A glutamate on a loop of the target sits at the middle of this binding site, with an asparagine two places before it and other acidic residues nearby. The target is a family 25 carbohydrate binding domain from Pelotomaculum, and the binder is a nanobody. Every structure here is computed, and every change in binding is a prediction rather than a laboratory measurement.

The target sequence: MYNQGWSDQQRGVQVKALNPQASDITVYYTGLLNKAGATQVFLHAGFGDPKHWSITEDYRMQRTPEGWKKSFNMEDHTVSFCFRDSGNNWDNNNGNNWTYRIT

The starting nanobody: QVQLVESGGGLVQAGGSLRLSCAASGSTFTFDRMGWYRQAPGKQREVVATSKSDGGALYADSVKGRFTISRDNDKNTVDLQMNNLKPEDTADYYCRAVREISGGLSDVYWGQGTQVTVSS

Co-folded model of the target and the binder:
């Protein structure tokens, strides 16, 4: 199935696949840090085991009229992520983070 | 035309070392990311180590302190030095290279793999 993804509208997070194999995805963010007026938002991502964030990236997100977005290649079948601003305030889904898995 | 070729696999006793090498041919550009993945029998392929063109290196927890990834952009190669090998490191090891292109998409290339067997 081509268009794999999901939306957490309550928390302002959406994932969309960019290609049929879902090896490239876009994460959209309009959550707490955006509502608080953050001037920079970073997507902090961990690939692989959601319980052991060892392969991590800290992506600077691109601003949009609605919020923030970042497109990236999936380093593994699973990515877990959360968000931070430049002041080290975090939006991590109350400690649960968000997870996207290629199926 | 891009082709990735791994080498350096083999049989080694636990505690030993191996160095894997991956050479890319058919590319006139530097990849944004090159890395090593592995797949043990009956298991899903997993990331082992990743090297970005800007020099960043990331490692799976299971190999931190034992494995070192290194990259030579002039030779278009990525190597994996594996020290203190354990039987659980036994797997097929695959080289992967990524070039980011327009629209947020990527070209992804895989090698055919090299087998590493660690005997106890």
């Amino acid at each position: 199935m081509y268009n794999q993804g999901w939306s957490d509208q309550q928390r302002g997070v959406q994932v969309k696949a960019l290609n049929p194999q879902a090896s490239d995805i876009t994460v959209y963010y309009t959550g707490l840090l955006n509502k608080a007026g953050a001037t920079q938002v970073f997507l902090h991502a961990g690939f692989g085991d959601p319980k052991h964030w060892s392969i991590t990236e800290d992506y600077r997100m691109q601003r949009t009229p609605e919020g923030w977005k970042k497109s990236f290649n999936m380093e593994d079948h699973t990515v877990s992520f959360c968000f931070r601003d430049s002041g080290n305030n975090w939006d991590n889904n109350n400690g649960n983070n968000w997870t996207y898995r290629i199926t | 035309q891009v082709q990735l070729v791994e080498s350096g696999g083999g049989l080694v006793q636990a505690g030993g070392s191996l160095r894997l090498s991956c050479a890319a041919s058919g590319s006139t550009f530097t990849f944004d990311r090159m890395g090593w993945y592995r797949q043990a029998p009956g298991k899903q392929r997993e990331v082992v180590a990743t090297s970005k063109s800007d020099g960043g290196a990331l490692y799976a927890d299971s190999v931190k302190g034992r494995f070192t990834i290194s990259r030579d952009n002039d030779k278009n190669t990525v190597d994996l030095q594996m020290n203190n090998l354990k039987p659980e490191d036994t797997a097929d090891y695959y080289c992967r290279a990524v070039r980011e292109i327009s629209g947020g998409l990527s070209d992804v290339y895989w090698g055919q793999g090299t087998q590493v067997t660690v005997s106890s």

Residues are numbered sequentially along each chain, not by an antibody scheme. That central glutamate is the target's Glu75, met in the starting model by the binder's Arg33, Tyr37 and Arg96. The binder's CDR2 lies against target Ile55 and Glu57, while CDR3 reaches Leu18, Asn19, Asp24 and Asn73. Each variant is built from and compared with the parent sequence, meaning the best design so far.

What happens when the binder takes T50F in CDR2 together with G103N in CDR3?

Result: The pair is predicted to destabilize the complex. In the parent, Thr50 only grazes target Glu75, and Gly103 grazes Leu18. The variant has no reliable pose, so its contacts cannot be read. A phenyl ring may crowd the glutamate, or the loop may need glycine's flexibility, but the two mutations cannot be judged separately. Neither is kept.

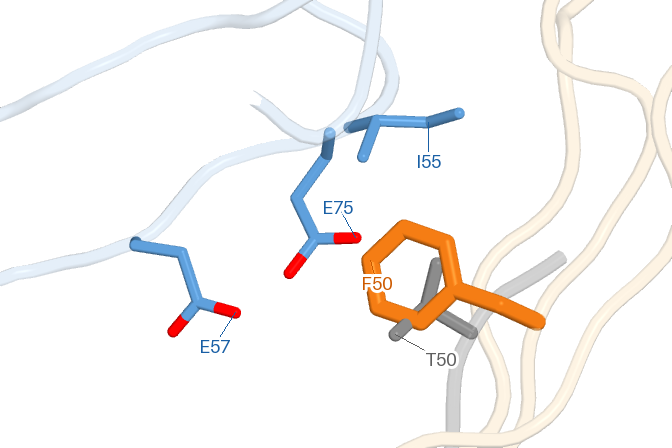
T50F near target Ile55, Glu57 and Glu75, with the old side chain in gray, the new one in orange and target residues in blue. Here and below, any dashes link polar atoms that lie close in one sampled model; some don't hold up in repeat predictions, and the text doesn't count them.

How does the binder respond to R96L, at the base of CDR3?

Result: This variant comes out behind in the prediction. Arg96 forms a salt bridge with target Glu75 and hydrogen bonds to Asn73 and the backbone of Met74. Leucine's side chain can do none of this, which probably explains why the model cannot place the binder with confidence. Arginine stays.

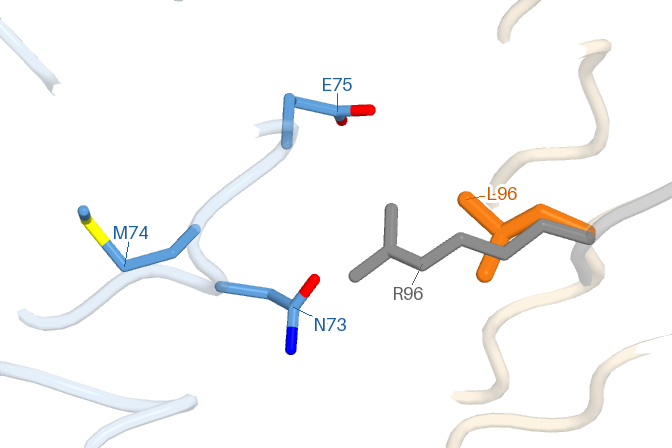
R96L overlaid on the parent's pose, with target Asn73, Met74 and Glu75.

What does V108E do, further along CDR3?

Result: The mutation is predicted to be neutral. Val108 makes only glancing contact with target Asn73, and the glutamate just brushes Ser23 and Asn73. Elsewhere, binder Leu105 stops packing against target Asn19. Position 108 seems peripheral enough to tolerate a charge without profiting from it, and the parent sequence is unchanged.

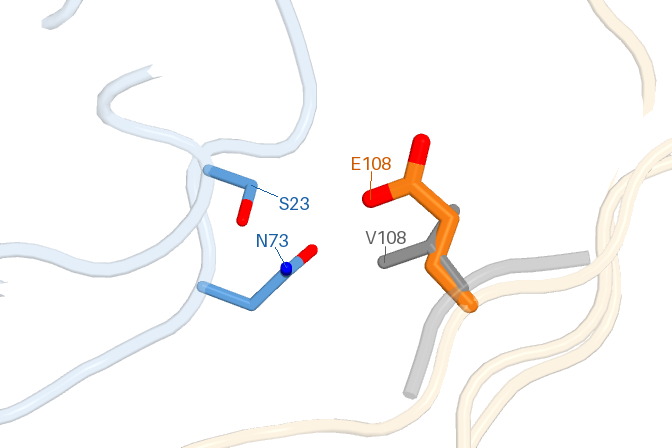
V108E beside target Ser23 and Asn73.

What about R96S, which puts a small polar side chain at the base of CDR3?

Result: Serine is predicted to be deleterious. No dependable pose emerges to replace the one in which Arg96 engages target Asn73, Met74 and Glu75. A hydroxyl can form hydrogen bonds, but this one is uncharged and presumably too close to its own backbone to reach those partners. The mutation is dropped.

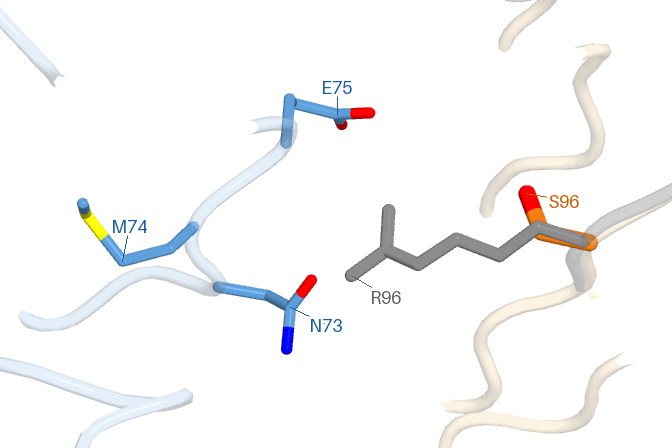
R96S overlaid on the parent's pose, with target Asn73, Met74 and Glu75.

How does L105P fare in the CDR3 loop?

Result: Proline is predicted to stabilize the complex. Leu105 packs against target Leu18 and Asn19, and Pro105 does the same, so the contacts alone do not explain the gain. One plausible reason is that the ring restrains a glycine-rich loop while still offering a nonpolar surface. L105P enters the parent sequence.

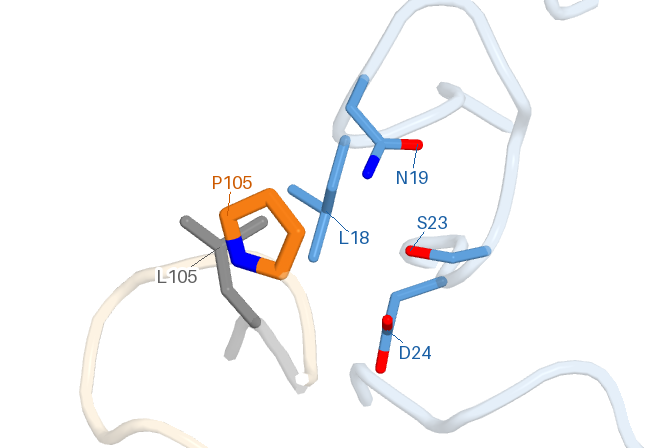
L105P with target Leu18, Asn19, Ser23 and Asp24.

What if two binder arginines become amides, through R33N in CDR1 and R96Q in CDR3?

Result: The variant comes out far behind in the prediction. In the parent, both arginines form salt bridges with target Glu75, Arg33 also packs against it, and Arg96 hydrogen bonds to Asn73 and the Met74 backbone. With the shorter, uncharged amides, the binder's placement becomes uncertain. The earlier variants make the loss of Arg96 a likely contributor, though each mutation's share is unknown. Both are discarded.

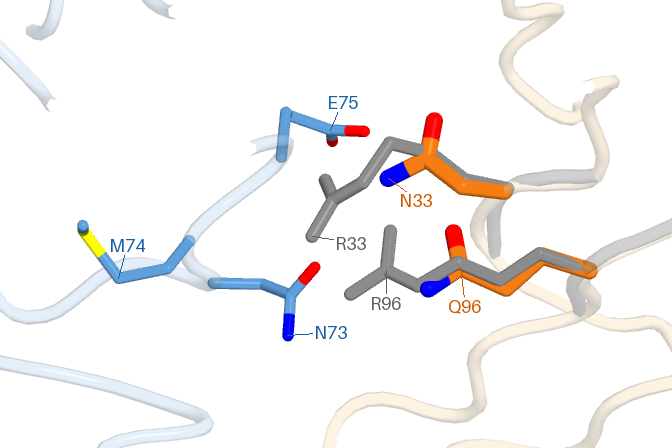
R33N and R96Q overlaid on the parent's pose, with target Asn73, Met74 and Glu75.

What follows from P105A, back in the CDR3 loop?

Result: Alanine is predicted to destabilize the complex. Where Pro105 rests against target Leu18 and Asn19, Ala105 only skims Leu18 and Asp24. Binder Thr50 gains a hydrogen bond to target Glu75 and binder Val108 now packs against target Ala22, but these do not make up the difference. Alanine probably offers too little surface and less restraint on the backbone, so proline remains.

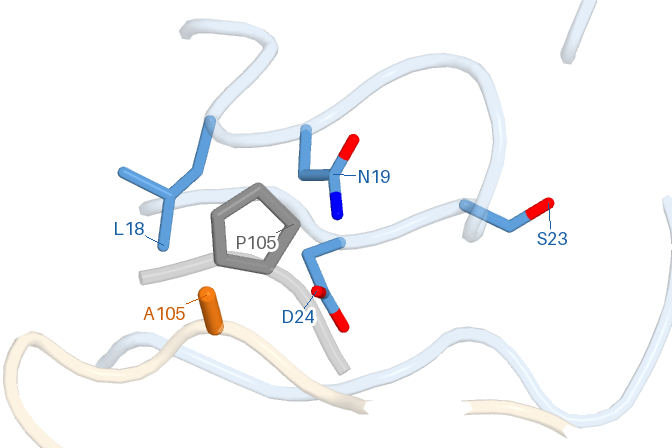
P105A with target Leu18, Asn19, Ser23 and Asp24.

What is the effect of R33K, an exchange of basic residues in CDR1?

Result: The prediction puts this variant about level with the parent. Like arginine, lysine lies against target Glu75 and forms a salt bridge with it. Arginine's particular guanidinium group therefore appears dispensable here, although this swap cannot tell us whether the charge or the packing matters more. The parent keeps Arg33.

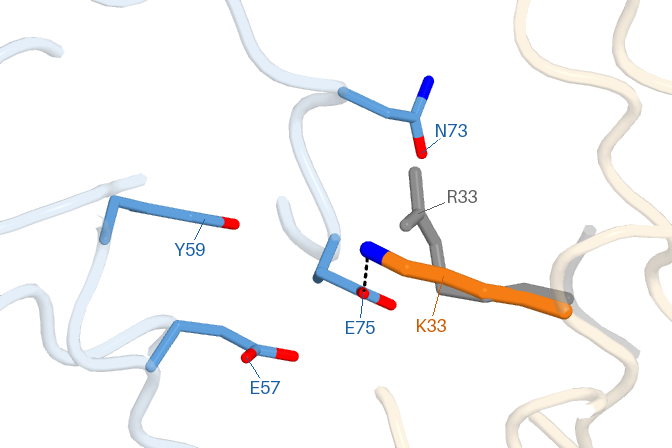
R33K among target Glu57, Tyr59, Asn73 and Glu75.

And the opposite exchange in CDR2, K52R?

Result: This mutation is predicted to be neutral. Lys52 forms a salt bridge with target Glu57, and Arg52 preserves it. Either long, positive side chain seems able to serve this glutamate, and lysine is retained.

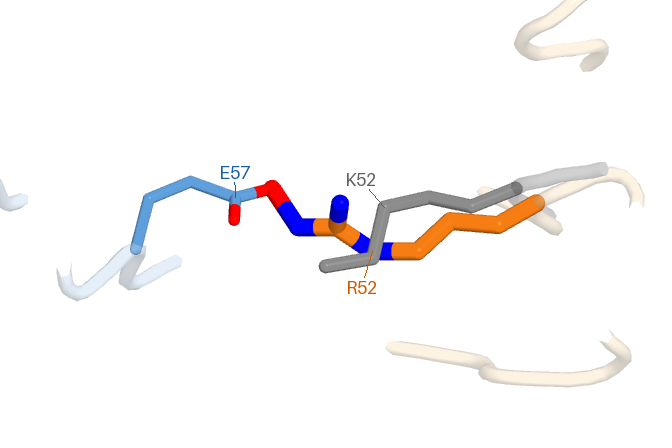
K52R facing target Glu57.

What comes of combining R33I in CDR1 with L58H in CDR2?

Result: The combination comes out ahead in the prediction. Ile33 gives up arginine's salt bridge with target Glu75 but still packs against that residue. His58 keeps leucine's contact with target Ile55 and adds a hydrogen bond to the backbone of Thr56. Neither mutation is tested alone, so neither can take the credit. We do learn that position 33 can go without a positive charge, at least alongside His58. Both mutations are carried forward.

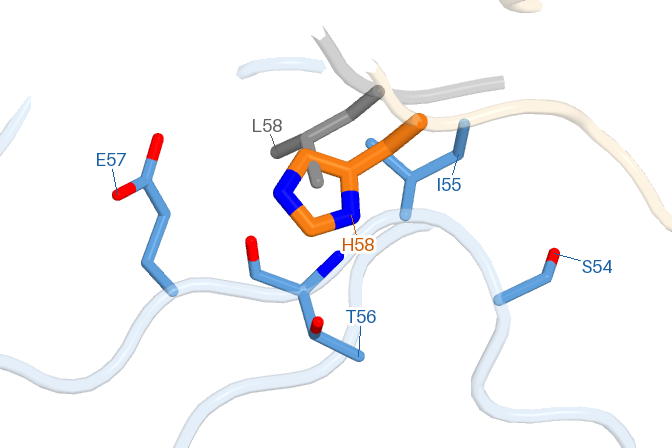
L58H alongside target Ser54, Ile55, Thr56 and Glu57.

What does the binder make of E100Y in CDR3?

Result: Tyrosine is predicted to stabilize the complex by a large margin. Glu100 has no lasting contact with the target, whereas Tyr100 packs against Phe72 and Asn73 and hydrogen bonds to the Asn73 backbone. The ring probably covers a surface that was going unused, and removing a negative charge near an acidic site may help too. The gain comes even though binder His58 loses its hydrogen bond to target Thr56. E100Y joins the parent sequence.

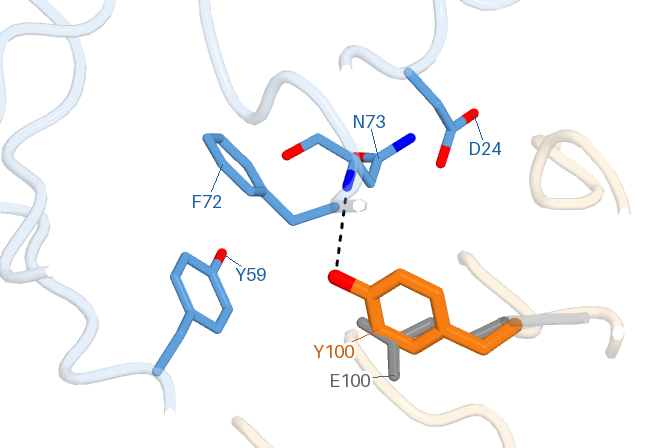
E100Y with target Asp24, Tyr59, Phe72 and Asn73.

How does I33M, a swap between nonpolar residues in CDR1, turn out?

Result: Methionine is predicted to be deleterious. Ile33 sits snugly against target Glu75, while Met33 only brushes Asn73 and Glu75. Binder His58 regains its bond to the Thr56 backbone, but Lys52 stops packing against target Glu57, and Tyr100 loses both its contact with Phe72 and its bond to the Asn73 backbone. Arginine, lysine and isoleucine all pack against Glu75, so methionine's looser fit may be what unsettles these other contacts. Isoleucine stays.

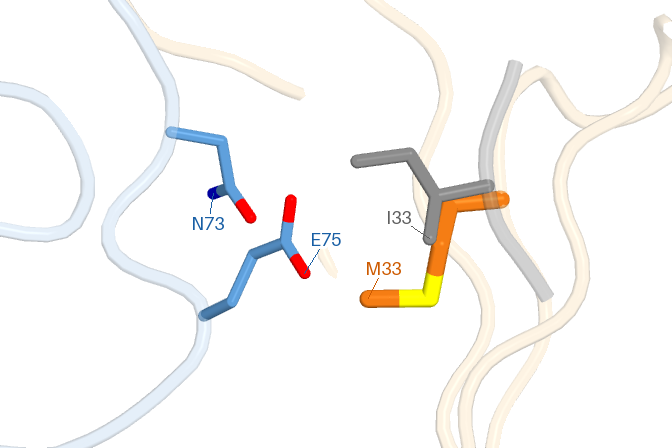
I33M next to target Asn73 and Glu75.

What does R96I do at the base of CDR3 in the current parent?

Result: It is predicted to destabilize the complex severely. In this parent, Arg96 no longer forms a salt bridge with target Glu75, but it still hydrogen bonds to Asn73 and the Met74 backbone. Isoleucine cannot supply those bonds, and the model finds no trustworthy pose. Together with the other substitutions here, this suggests that arginine's reach and hydrogen bonding matter beyond simple charge pairing. Arg96 is kept.

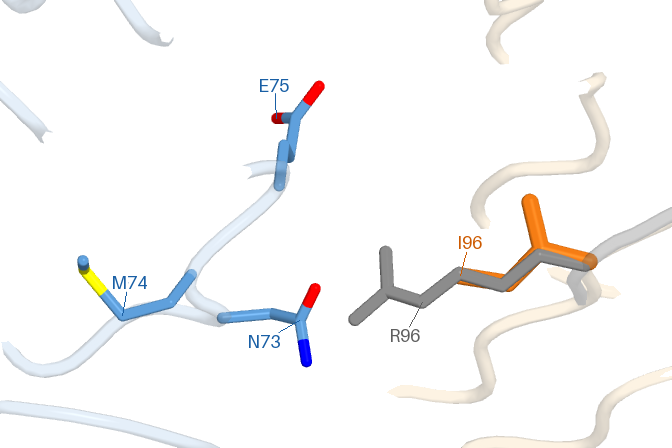
R96I overlaid on the parent's pose, with target Asn73, Met74 and Glu75.

What happens with V98S and S106T together, both in CDR3?

Result: The pair is predicted to be strongly deleterious. In the parent, Val98 packs against target Asn73, while Ser106 hydrogen bonds to Asp24 and Asn73 and also engages Asp24 through its backbone. The variant's pose is too uncertain to interpret. Serine at 98 removes nonpolar surface, and threonine's extra methyl may crowd position 106, but either or both could be responsible. Neither is adopted.

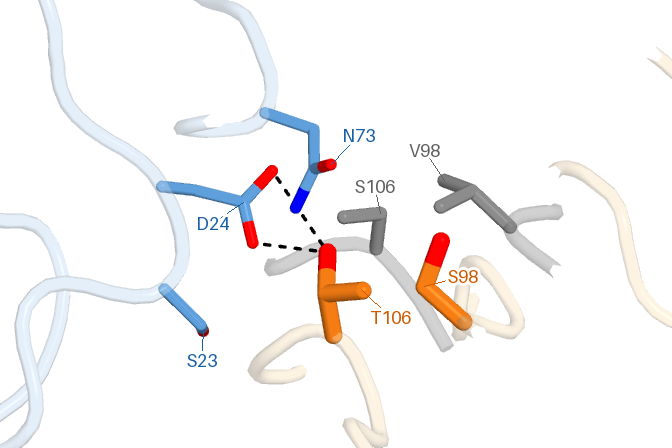
V98S and S106T with target Ser23, Asp24 and Asn73.

How does G104D fare, next to the proline in CDR3?

Result: This variant comes out far behind in the prediction. Gly104 just skims target Leu18, and Asp104 makes no consistent contact with the target. Elsewhere, binder Tyr37 stops packing against target Glu75. These small changes hardly explain so large a loss. The loop may need a backbone shape that glycine adopts easily, or the added negative charge may be unwelcome near an acidic surface. Glycine remains.

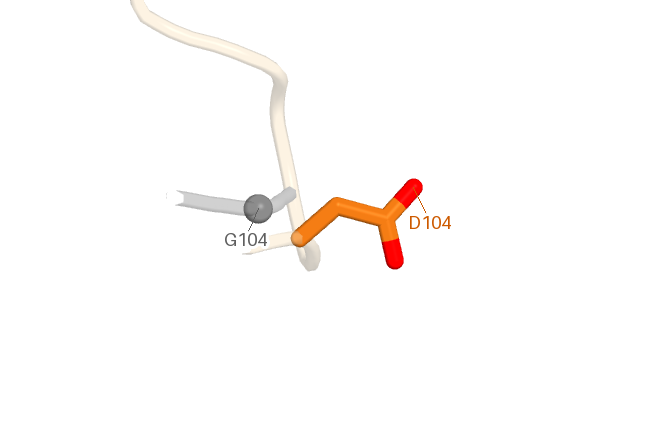
G104D, with no target residue close enough to be drawn.

What does Y100I do in the middle of CDR3?

Result: Isoleucine is predicted to destabilize the complex greatly. Ile100 only grazes target Asn73, giving up tyrosine's packing against Phe72 and Asn73 and its hydrogen bond to the Asn73 backbone. Binder His58 bonds to the Thr56 backbone again, and the backbone of binder Asp61 bonds to target Ser54, without compensating. Since isoleucine is also uncharged, tyrosine's advantage probably comes from its own contacts and not merely from removing glutamate. Tyr100 stays.

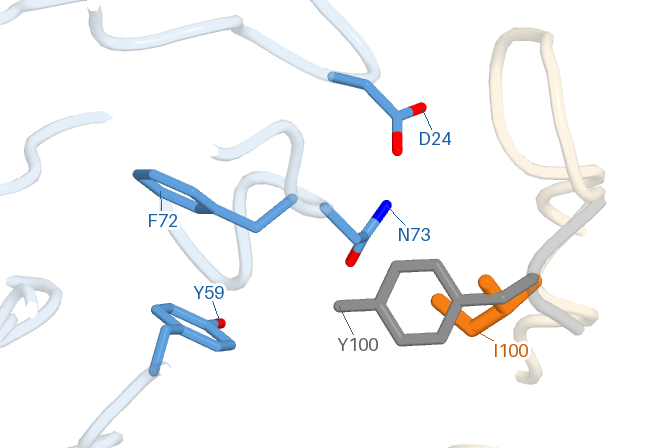
Y100I with target Asp24, Tyr59, Phe72 and Asn73.

The best design overall carries R33I, L58H, E100Y and L105P. It comes out far ahead of the starting nanobody in the prediction, and its interface is modelled with confidence.

The final sequence: QVQLVESGGGLVQAGGSLRLSCAASGSTFTFDIMGWYRQAPGKQREVVATSKSDGGAHYADSVKGRFTISRDNDKNTVDLQMNNLKPEDTADYYCRAVRYISGGPSDVYWGQGTQVTVSS

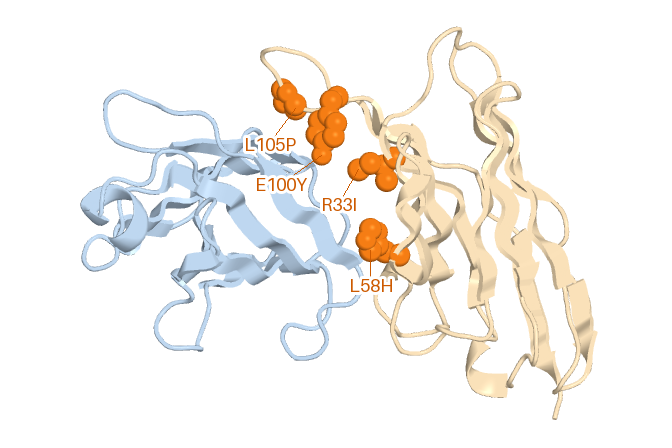
The whole final complex, with the target in pale blue, the binder in pale orange and the side chains that differ from the start as orange spheres.

So what does this target want from a binder? The predictions favor a CDR3 gathered around the target's stretch from Phe72 to Glu75. That means arginine at binder position 96 to hydrogen bond to Asn73 and the Met74 backbone, and tyrosine at 100 to cover Phe72 and Asn73. They favor proline at 105 against target Leu18 and Asn19, with glycine before it. Val98 packing against Asn73 and Ser106 bonding to Asp24 and Asn73 look worth keeping, although they are only tested together.

Outside CDR3, the models favor a side chain at binder position 33 that packs against target Glu75, charged or not, and lysine or arginine at 52 facing Glu57. His58 packs against target Ile55, but its separate value is unknown. The framework contributes too, though it is never varied: binder Tyr37 meets target Glu75, Val47 meets Ile55 and Asp76, and Gln44 and Arg45 meet His77.

The predictions argue against replacing Arg96 with a shorter, uncharged residue, and against isoleucine at 100, aspartate at 104, alanine at 105 and methionine at 33. Acidic as the site is, the modelled gains come with close packing, well-placed hydrogen bonds and perhaps a steadier loop, and none involves adding a basic arginine or lysine.